# A nanobody against a glutaredoxin domain-containing protein

The target is a glutaredoxin domain-containing protein from a Bacteroidota bacterium.

Target sequence: MDFTICISPTCPTCISTLQSLEEMNVRLTVRNIDKSEHSLCPSPIIPALYQGHNLIAYGNDIIKYFDS

Starting nanobody, numbered sequentially rather than by an antibody scheme: QVQLQESGGGLVQAGGSLRLSCAASGSDDIVWSMGWYRQAPGKEREFVAAISLVGSIKYADSVKGRFTISRDNAKNTVYLQMNSLKPEDTAVYYCAVSIIINQEPEYWGQGTQVTVSS

Backbone model:
């Protein structure tokens, strides 16, 4: 299934999360909340991991989701 | 939906330098990986260099120390500074990008010719 992570390029936590995901060989699409319609990334907290329209995890829980 | 605009190719003497640029547009999703491949006549397309949004860089062994890849994330533009060029570097250089972390390129430019004369 396709995962999408919603981020802002100026968010340091987002950047560190993306670095970790790259090192873990996780495949996902990266969406910029500054350019995307709010309905595509409705979470008030970033980084936010979605599968389709379902919020899976946000913040530090994103790495934990893929580690388990 | 991603559109790529390449520039900077041309003819140069051996030992010279060229700088390639490629601007990506047309995607709501972030361009994760931006890079360059090349294809010489009669050969298969080969990897040259790539840089991720977070600054992770890879080079082909044949270009390490001579080529430098960089990107400007605000402009969605990737650059390839090619120094100490050799006739063996003669090829069509293709910009290649992916919007997916850890995936092979999905979008390709039309290519720009680089010719290195001895």
């Amino acid at each position: 299934m396709d995962f999408t992570i919603c981020i802002s390029p100026t968010c340091p936590t987002c950047i560190s999360t993306l670095q970790s995901l790259e090192e873990m060989n996780v495949r996902l699409t990266v969406r910029n909340i500054d350019k995307s319609e709010h309905s595509l990334c409705p979470s008030p907290i970033i980084p936010a991991l979605y599968q389709g329209h379902n919020l899976i995890a946000y913040g530090n829980d994103i790495i934990k989701y893929f580690d388990s | 939906q991603v559109q790529l605009q390449e520039s900077g190719g041309g003819l140069v003497q051996a030992g010279g330098s060229l700088r390639l640029s490629c601007a990506a547009s047309g995607s709501d999703d972030i361009v994760w990986s931006m890079g360059w491949y090349r294809q010489a006549p009669g050969k298969e397309r080969e990897f040259v260099a790539a840089i991720s949004l977070v600054g992770s860089i890879k080079y082909a062994d044949s270009v390490k120390g001579r080529f430098t890849i960089s990107r400007d994330n605000a402009k969605n533009t990737v650059y390839l500074q090619m120094n100490s060029l050799k006739p063996e570097d003669t090829a069509v250089y293709y910009c290649a990008v992916s919007i997916i972390i850890n995936q092979e390129p999905e979008y390709w430019g039309q290519g720009t010719q680089v010719t290195v004369s001895s």

Every structure and binding outcome here comes from a prediction of the interface, not from a measurement.

## CDR3 and the polar contacts of CDR1 and CDR2

Step 1 makes I101M and Q103Y in the binder's CDR3. I101 rests against target E22, L28 and V30 and shares a backbone hydrogen bond with L28, while Q103 only grazes target R27. Predicted binding versus the reference (the best design so far, here the starting sequence): weaker.

M101 keeps those contacts and also reaches target L18 and L21, and Y103 hydrogen-bonds to target E22. However, binder I100 loses target L28, and binder N102 loses target N25 and its bond to the E22 backbone. The new side chains may gain their contacts by displacing the rest of the loop. Both are dropped.

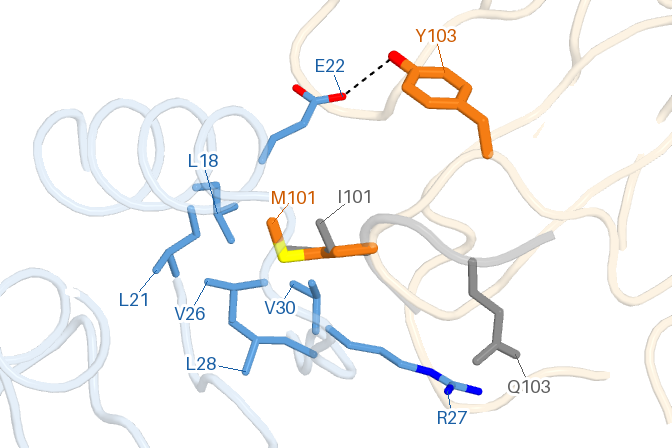
I101M and Q103Y near target L18, L21, E22, R27 and L28, with old side chains gray, new ones orange and target residues blue. The close-ups each come from a single predicted structure, whose polar contacts are dashed; a bond that most other predictions lack is treated as absent in the text.

Step 2 makes S52T in CDR2, where serine hydrogen-bonds to target E22. The sequence containing S52T is predicted to bind about as tightly as the reference, which stays. T52 makes only faint contact with E22, so this hydrogen bond seems to matter little in the present setting.

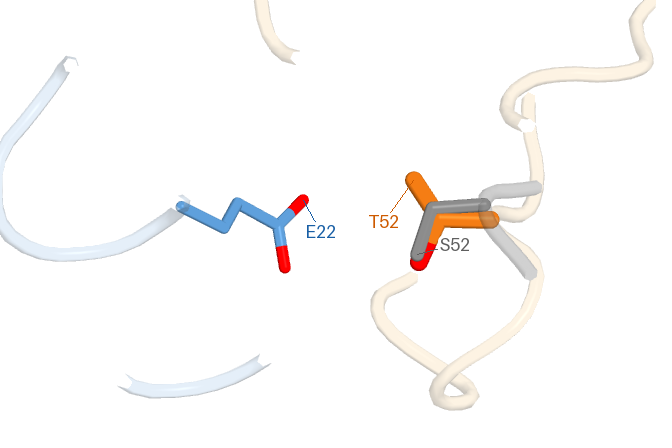
S52T beside target E22.

Step 3 makes D29N in CDR1. The aspartate lies against target T29 and forms a salt bridge with target R31. The D29N variant is essentially no different from the reference in computed binding and is not kept. N29 retains T29 but gives up the salt bridge, which may be worth little because water competes for both charges.

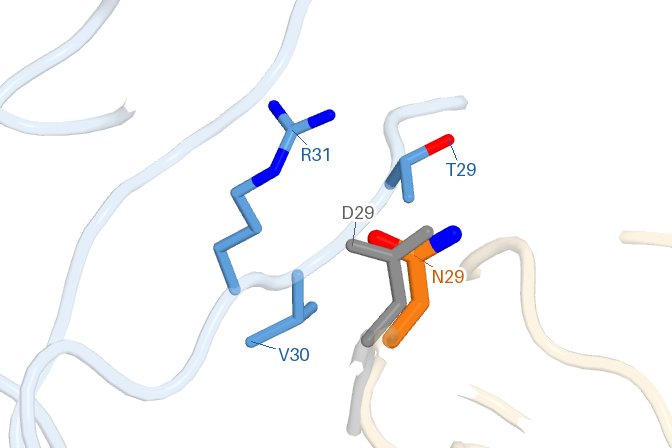
D29N with target T29, V30 and R31.

Step 4 combines N102G and Q103S. Binder N102 hydrogen-bonds to the backbone of target E22 and V26 and leans on N25, while Q103 brushes target R27. This form of the binder is expected to grip the target less tightly, and it is set aside.

G102 only skims target V26 and R27, and S103 gains a hydrogen bond to R27. Losing the amide that fastens the loop to the target backbone is a plausible cost, as is glycine's flexibility, though the two mutations are not tested separately.

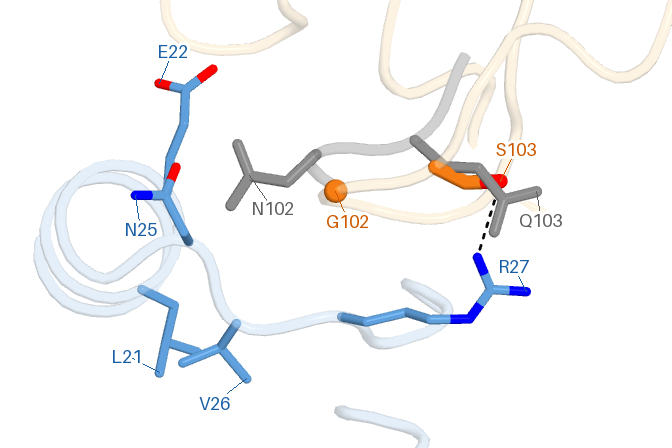
N102G and Q103S near target E22, N25, V26 and R27.

## Around target L18 and E22

Step 5 pairs W32Y with S52T. Binder W32 covers target L18, E22 and V30, and S52 hydrogen-bonds to E22. Consider this pair, which improves predicted binding and becomes the reference.

Y32 keeps the tryptophan's packing partners and adds a hydrogen bond to E22. T52 both bonds to and presses against that glutamate, and binder V54 gains target I15. Since S52T alone makes little difference, W32Y is probably responsible, by itself or together with the threonine. Tyrosine offers a ring for the nonpolar patch and a hydroxyl for the carboxylate beside it.

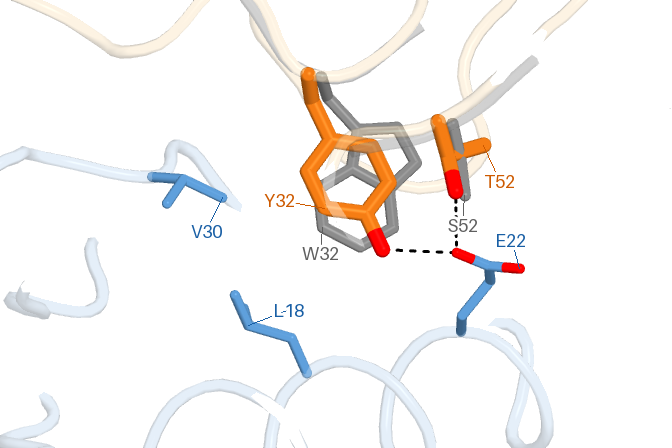
W32Y and S52T with target L18, E22 and V30.

Step 6 makes L53R and I99L. Binder L53 is marginally in reach of target I7 and L18, as I99 is of target L28, T29 and V30. Modelled binding versus the reference: about equivalent, so neither is kept.

R53 merely skirts target P9 and I15, and L99 remains as peripheral as the isoleucine, which may explain the tolerance. Binder D29, I30 and V54 lose their packing against target T29, R31 and I15, respectively, at no evident net cost.

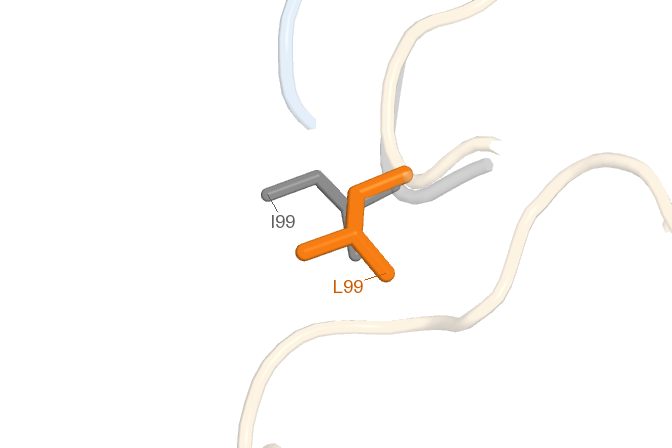
I99L, with no target residue close enough to be drawn.

## Along the target from R27 to R31

Step 7 makes I100D and I101F. Binder I100 lies on target R27 and L28, and I101 contacts target E22, L28 and V30 while pairing its backbone with L28. The sequence containing both is predicted to bind far more loosely and is discarded.

No reliable bound arrangement emerges, so contacts cannot explain the result. A ring may be too bulky at 101, or a charge at 100 may be costly beside target L28, but these effects cannot be separated.

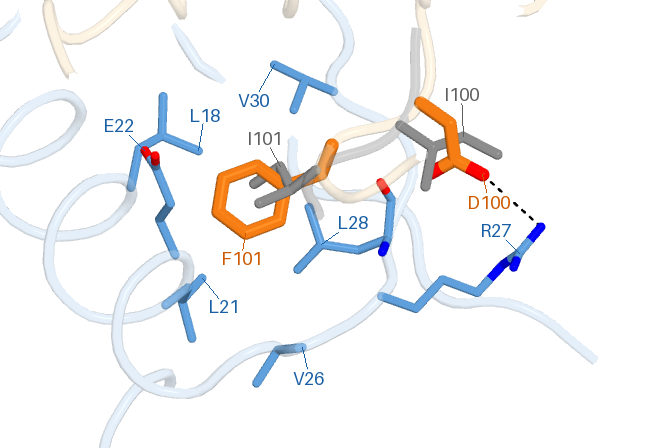
I100D and I101F, with target residues including E22, R27, L28 and V30.

Step 8 tries D29N on the current reference, where D29 still contacts target T29 and forms its salt bridge with R31. The variant is comparable to the reference in predicted binding, and D29 stays. Asparagine again keeps only the T29 packing, further suggesting that the salt bridge is dispensable.

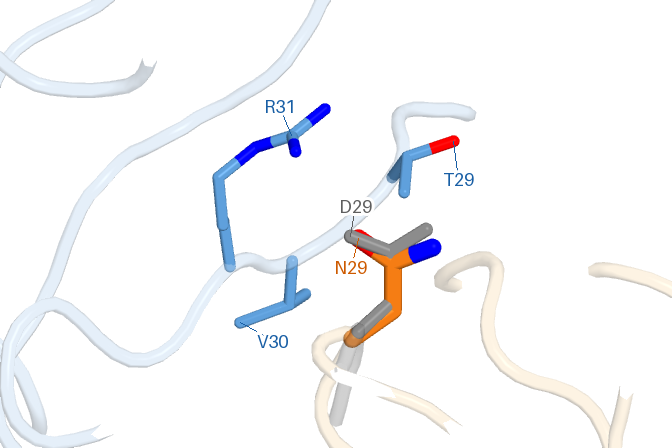
D29N beside target T29, V30 and R31.

Step 9 makes I99T and I100V. Binder I99 grazes target L28, T29 and V30, and I100 sits against target R27 and L28. This form is computed to grip the target about as tightly, leaving the reference unchanged.

T99 forms a backbone hydrogen bond with target V30, V100 keeps the isoleucine's partners, and binder Q103 loses a hydrogen bond that it makes to target R27 in the reference. Gain and loss may cancel, and valine appears large enough for position 100.

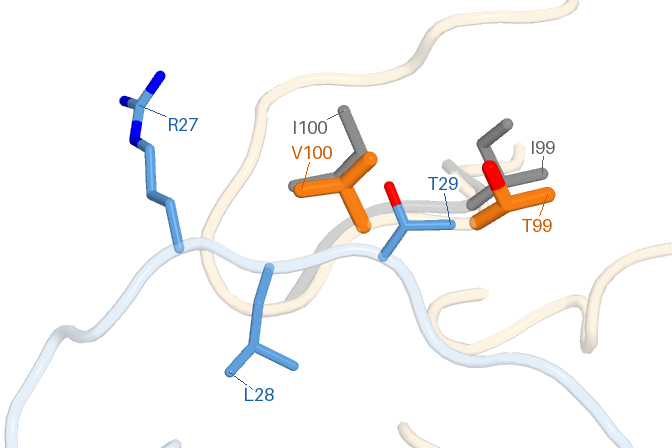
I99T and I100V with target R27, L28 and T29.

Step 10 joins D29N with I101V. Binder D29 engages target T29 and R31, and I101 is seated among target E22, L28 and V30. Consider this combination, which improves modelled binding, so both mutations carry forward.

V101 gives up V30 but holds E22, L28 and the backbone bond, while N29 is left with glancing contacts. Binder I30 gains target P9, L53 gains target I15, and I99 pairs its backbone with target V30. D29N alone is neutral on the same reference, which points to I101V, possibly in concert with it. A smaller side chain that is still branched at its beta carbon may let the loops settle closer.

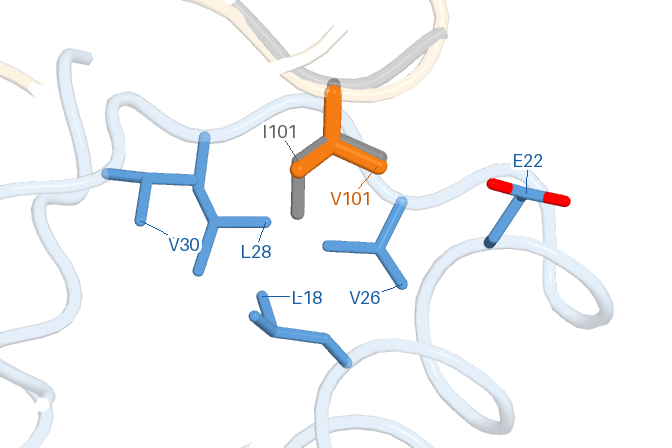
I101V among target L18, E22, V26, L28 and V30.

## The target helix and its neighboring strands

Step 11 makes Y32R. The binder's tyrosine lies against target L18 and E22 and hydrogen-bonds to E22. Predicted binding versus the reference: far weaker, and Y32 stays.

The binder cannot be placed with confidence, so any explanation is tentative. Arginine might seem a natural partner for glutamate, but its flexible, charged side chain probably cannot replace a large aromatic ring against L18.

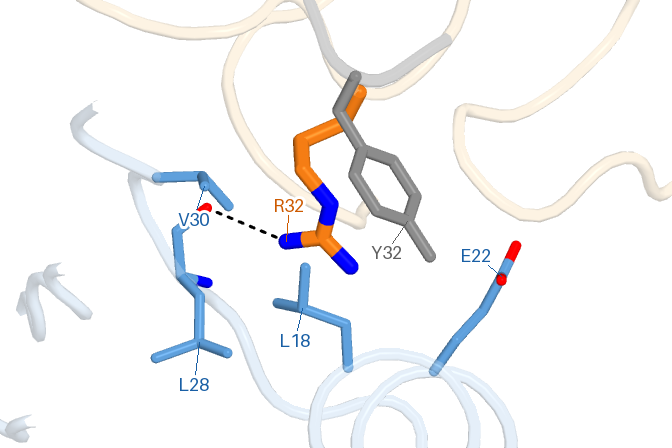
Y32R with target L18, E22, L28 and V30.

Step 12 makes I100Q, replacing a side chain that rests on target R27 and L28. The sequence containing I100Q is expected to bind with roughly unchanged tightness and is not adopted. Q100 lies along target L28 and T29, while binder Q103 settles against R27. Position 100 seems to accept a neutral polar residue whose methylene groups can still pack.

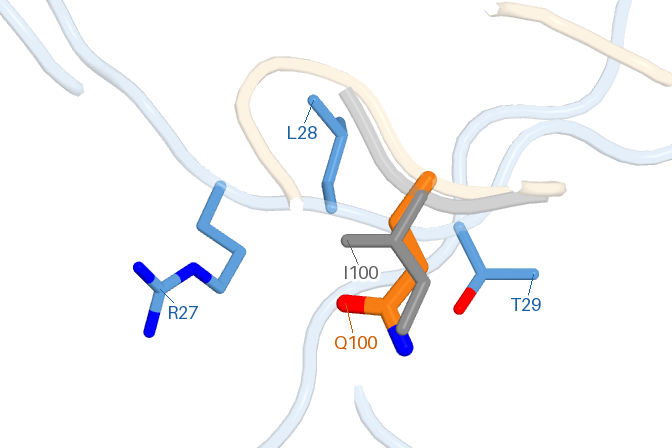
I100Q beside target R27, L28 and T29.

Step 13 makes N29Y, where the asparagine only brushes target T29, V30 and R31. The N29Y variant is much the same as the reference in computed binding, so N29 remains.

Y29 lies against T29 and R31 and hydrogen-bonds to R31, and binder D28 gains target K35. These additions bring no clear benefit, consistent with position 29 contributing little whether it holds aspartate, asparagine or tyrosine.

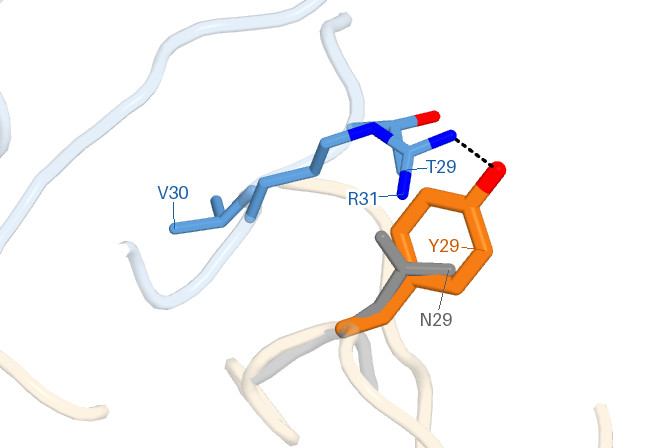
N29Y with target T29, V30 and R31.

Step 14 makes Y32H and T52Y. Both original binder residues hydrogen-bond to target E22, and Y32 also packs against that residue and target L18. This form is predicted to grip the target far less tightly and is dropped.

There is no trustworthy model of the complex to inspect. Histidine may cover L18 poorly, and a tyrosine at 52 may crowd the space around E22 that serine or threonine fits. Either or both could be responsible.

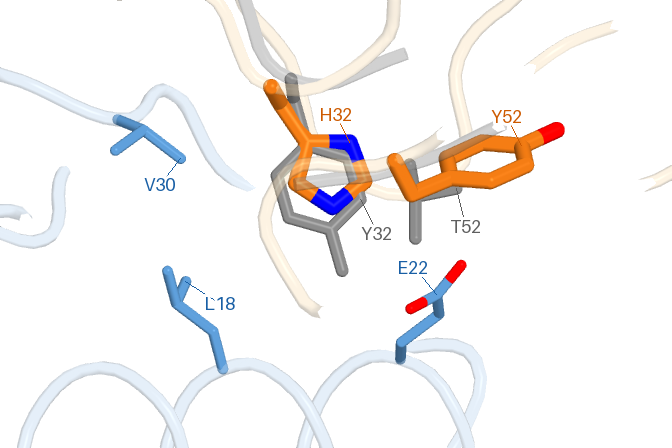
Y32H and T52Y with target L18, E22 and V30.

Step 15 makes L53Y in CDR2, where leucine contacts target I15. Consider this mutation, which improves predicted binding and enters the reference.

Y53 rests on target L18 instead, a turn further along the helix. Binder T52 gains packing against target E22, and N102 adds a hydrogen bond to the backbone of target L21. Meanwhile binder I30 loses target P9, and I99 loses its backbone bond with target V30. The broad ring may seat the binder more snugly on the helix, outweighing those losses.

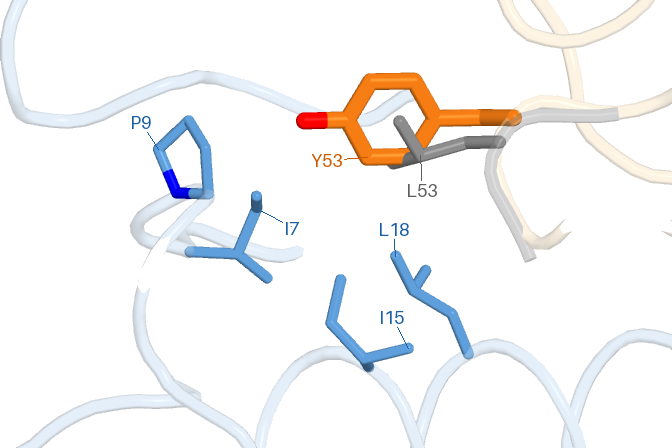
L53Y near target I7, P9, I15 and L18.

## CDR1 and CDR3 around target L28 and V30

Step 16 makes D28Y and V101Q. Binder D28 scarcely reaches target S36, while V101 contacts target E22 and L28 and pairs its backbone with L28. Computed binding versus the reference: far weaker, so neither is retained.

Y28 stays just as remote from S36. Q101 keeps the valine's contacts, reaches target L21 and hydrogen-bonds to the backbone of target L18, and binder N29 engages target T29 and R31. The added contacts do not account for the decline. Burying a polar amide among leucines may cost more than its hydrogen bond returns, although D28Y cannot be excluded.

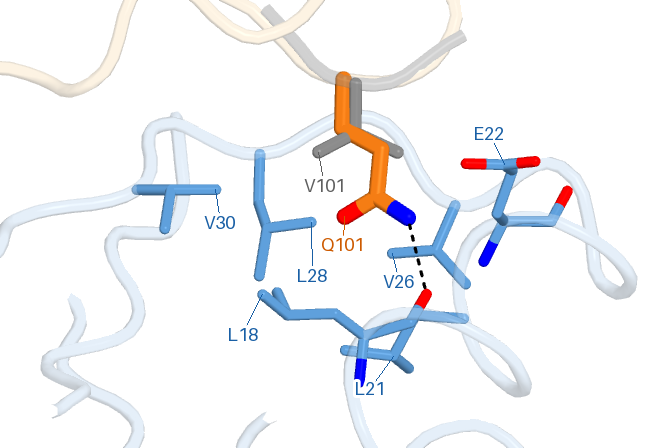
V101Q among target L18, L21, E22, V26, L28 and V30.

Step 17 makes I30S. The binder's isoleucine fits against target I7, V30 and N32 and shares a backbone hydrogen bond with V30. The I30S variant is predicted to be a far weaker binder than the reference, and I30 stays.

S30 keeps the backbone bond and packing with V30 but loses I7 and N32, and binder Y32 comes away from target L18. New hydrogen bonds from binder D28 to target S36 and from N29 to target R31 do not compensate. This single mutation suggests that nonpolar bulk at 30 is important and that backbone pairing alone is insufficient.

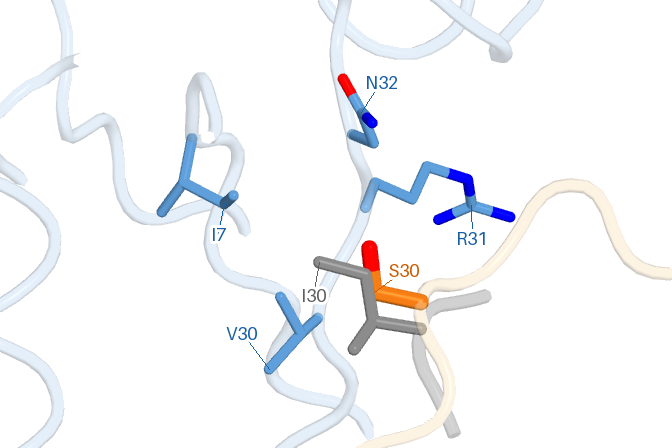
I30S with target I7, V30, R31 and N32.

Step 18 makes N29M and V101Y. Binder N29 skims target T29, V30 and R31, and V101 holds target E22 and L28, with a backbone bond to L28. This form is expected to grip the target far less tightly, and the reference stands.

M29 lies against T29 and R31. Y101 retains only E22, losing both packing and backbone pairing with L28. Binder N102 loses its bonds to the backbone of target L21 and E22, along with its E22 packing. New contacts from binder V54 to target E22, and from I99 and I100 to target T29, do not offset this. The ring probably pushes CDR3 out of place, though its effect is not isolated from N29M.

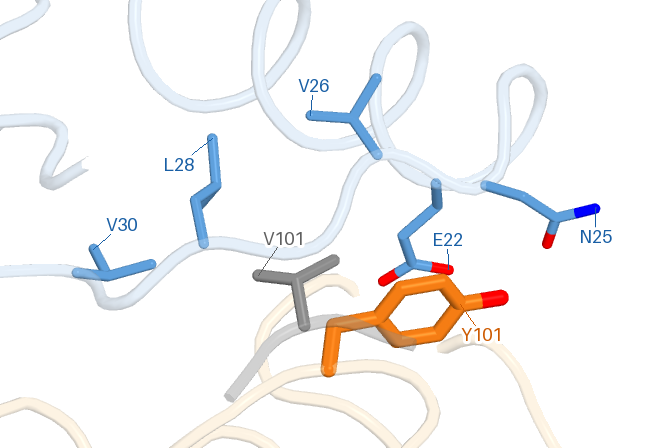
V101Y near target E22, N25, V26, L28 and V30.

## The whole interface

The best design is the reference set in step 15, carrying D29N, W32Y, S52T, L53Y and I101V. It is predicted to bind far better than the starting nanobody, and its interface is modelled with confidence.

Final sequence: QVQLQESGGGLVQAGGSLRLSCAASGSDNIVYSMGWYRQAPGKEREFVAAITYVGSIKYADSVKGRFTISRDNAKNTVYLQMNSLKPEDTAVYYCAVSIIVNQEPEYWGQGTQVTVSS

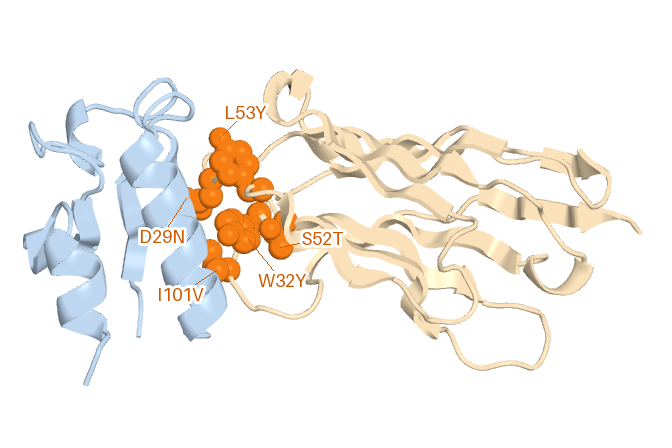
The whole final complex, with the target pale blue, the binder pale orange and side chains that differ from the start as orange spheres.

The predictions favor a binder that pairs its backbone with target V30 and L28, using branched aliphatic residues at binder positions 30 and 101. Isoleucine at 30 also reaches target I7 and N32. At 101, valine appears preferable to isoleucine. Every design with methionine, phenylalanine, glutamine or tyrosine there fares worse, although each carries a second mutation.

On the target helix, the predictions favor nonpolar cover for L18 and neutral hydrogen-bond donors around E22. Binder Y32, Y53 and V54 supply the cover, and the hydroxyls of Y32, T52 and S56 meet the glutamate. Binder N102 bonds to the backbone of target L21, E22 and V26, and its amide looks worth preserving.

Binder positions 29, 99 and 100 tolerate several substitutions, and the salt bridge to target R31 appears optional. The predictions argue against shrinking binder I30 to serine or placing arginine at 32. From paired mutations, they also caution against bulky or polar residues at 101, glycine at 102, and histidine at 32 together with tyrosine at 52. Extra contacts are a poor guide to predicted affinity, especially when they come at the expense of nonpolar packing or the fit of CDR3.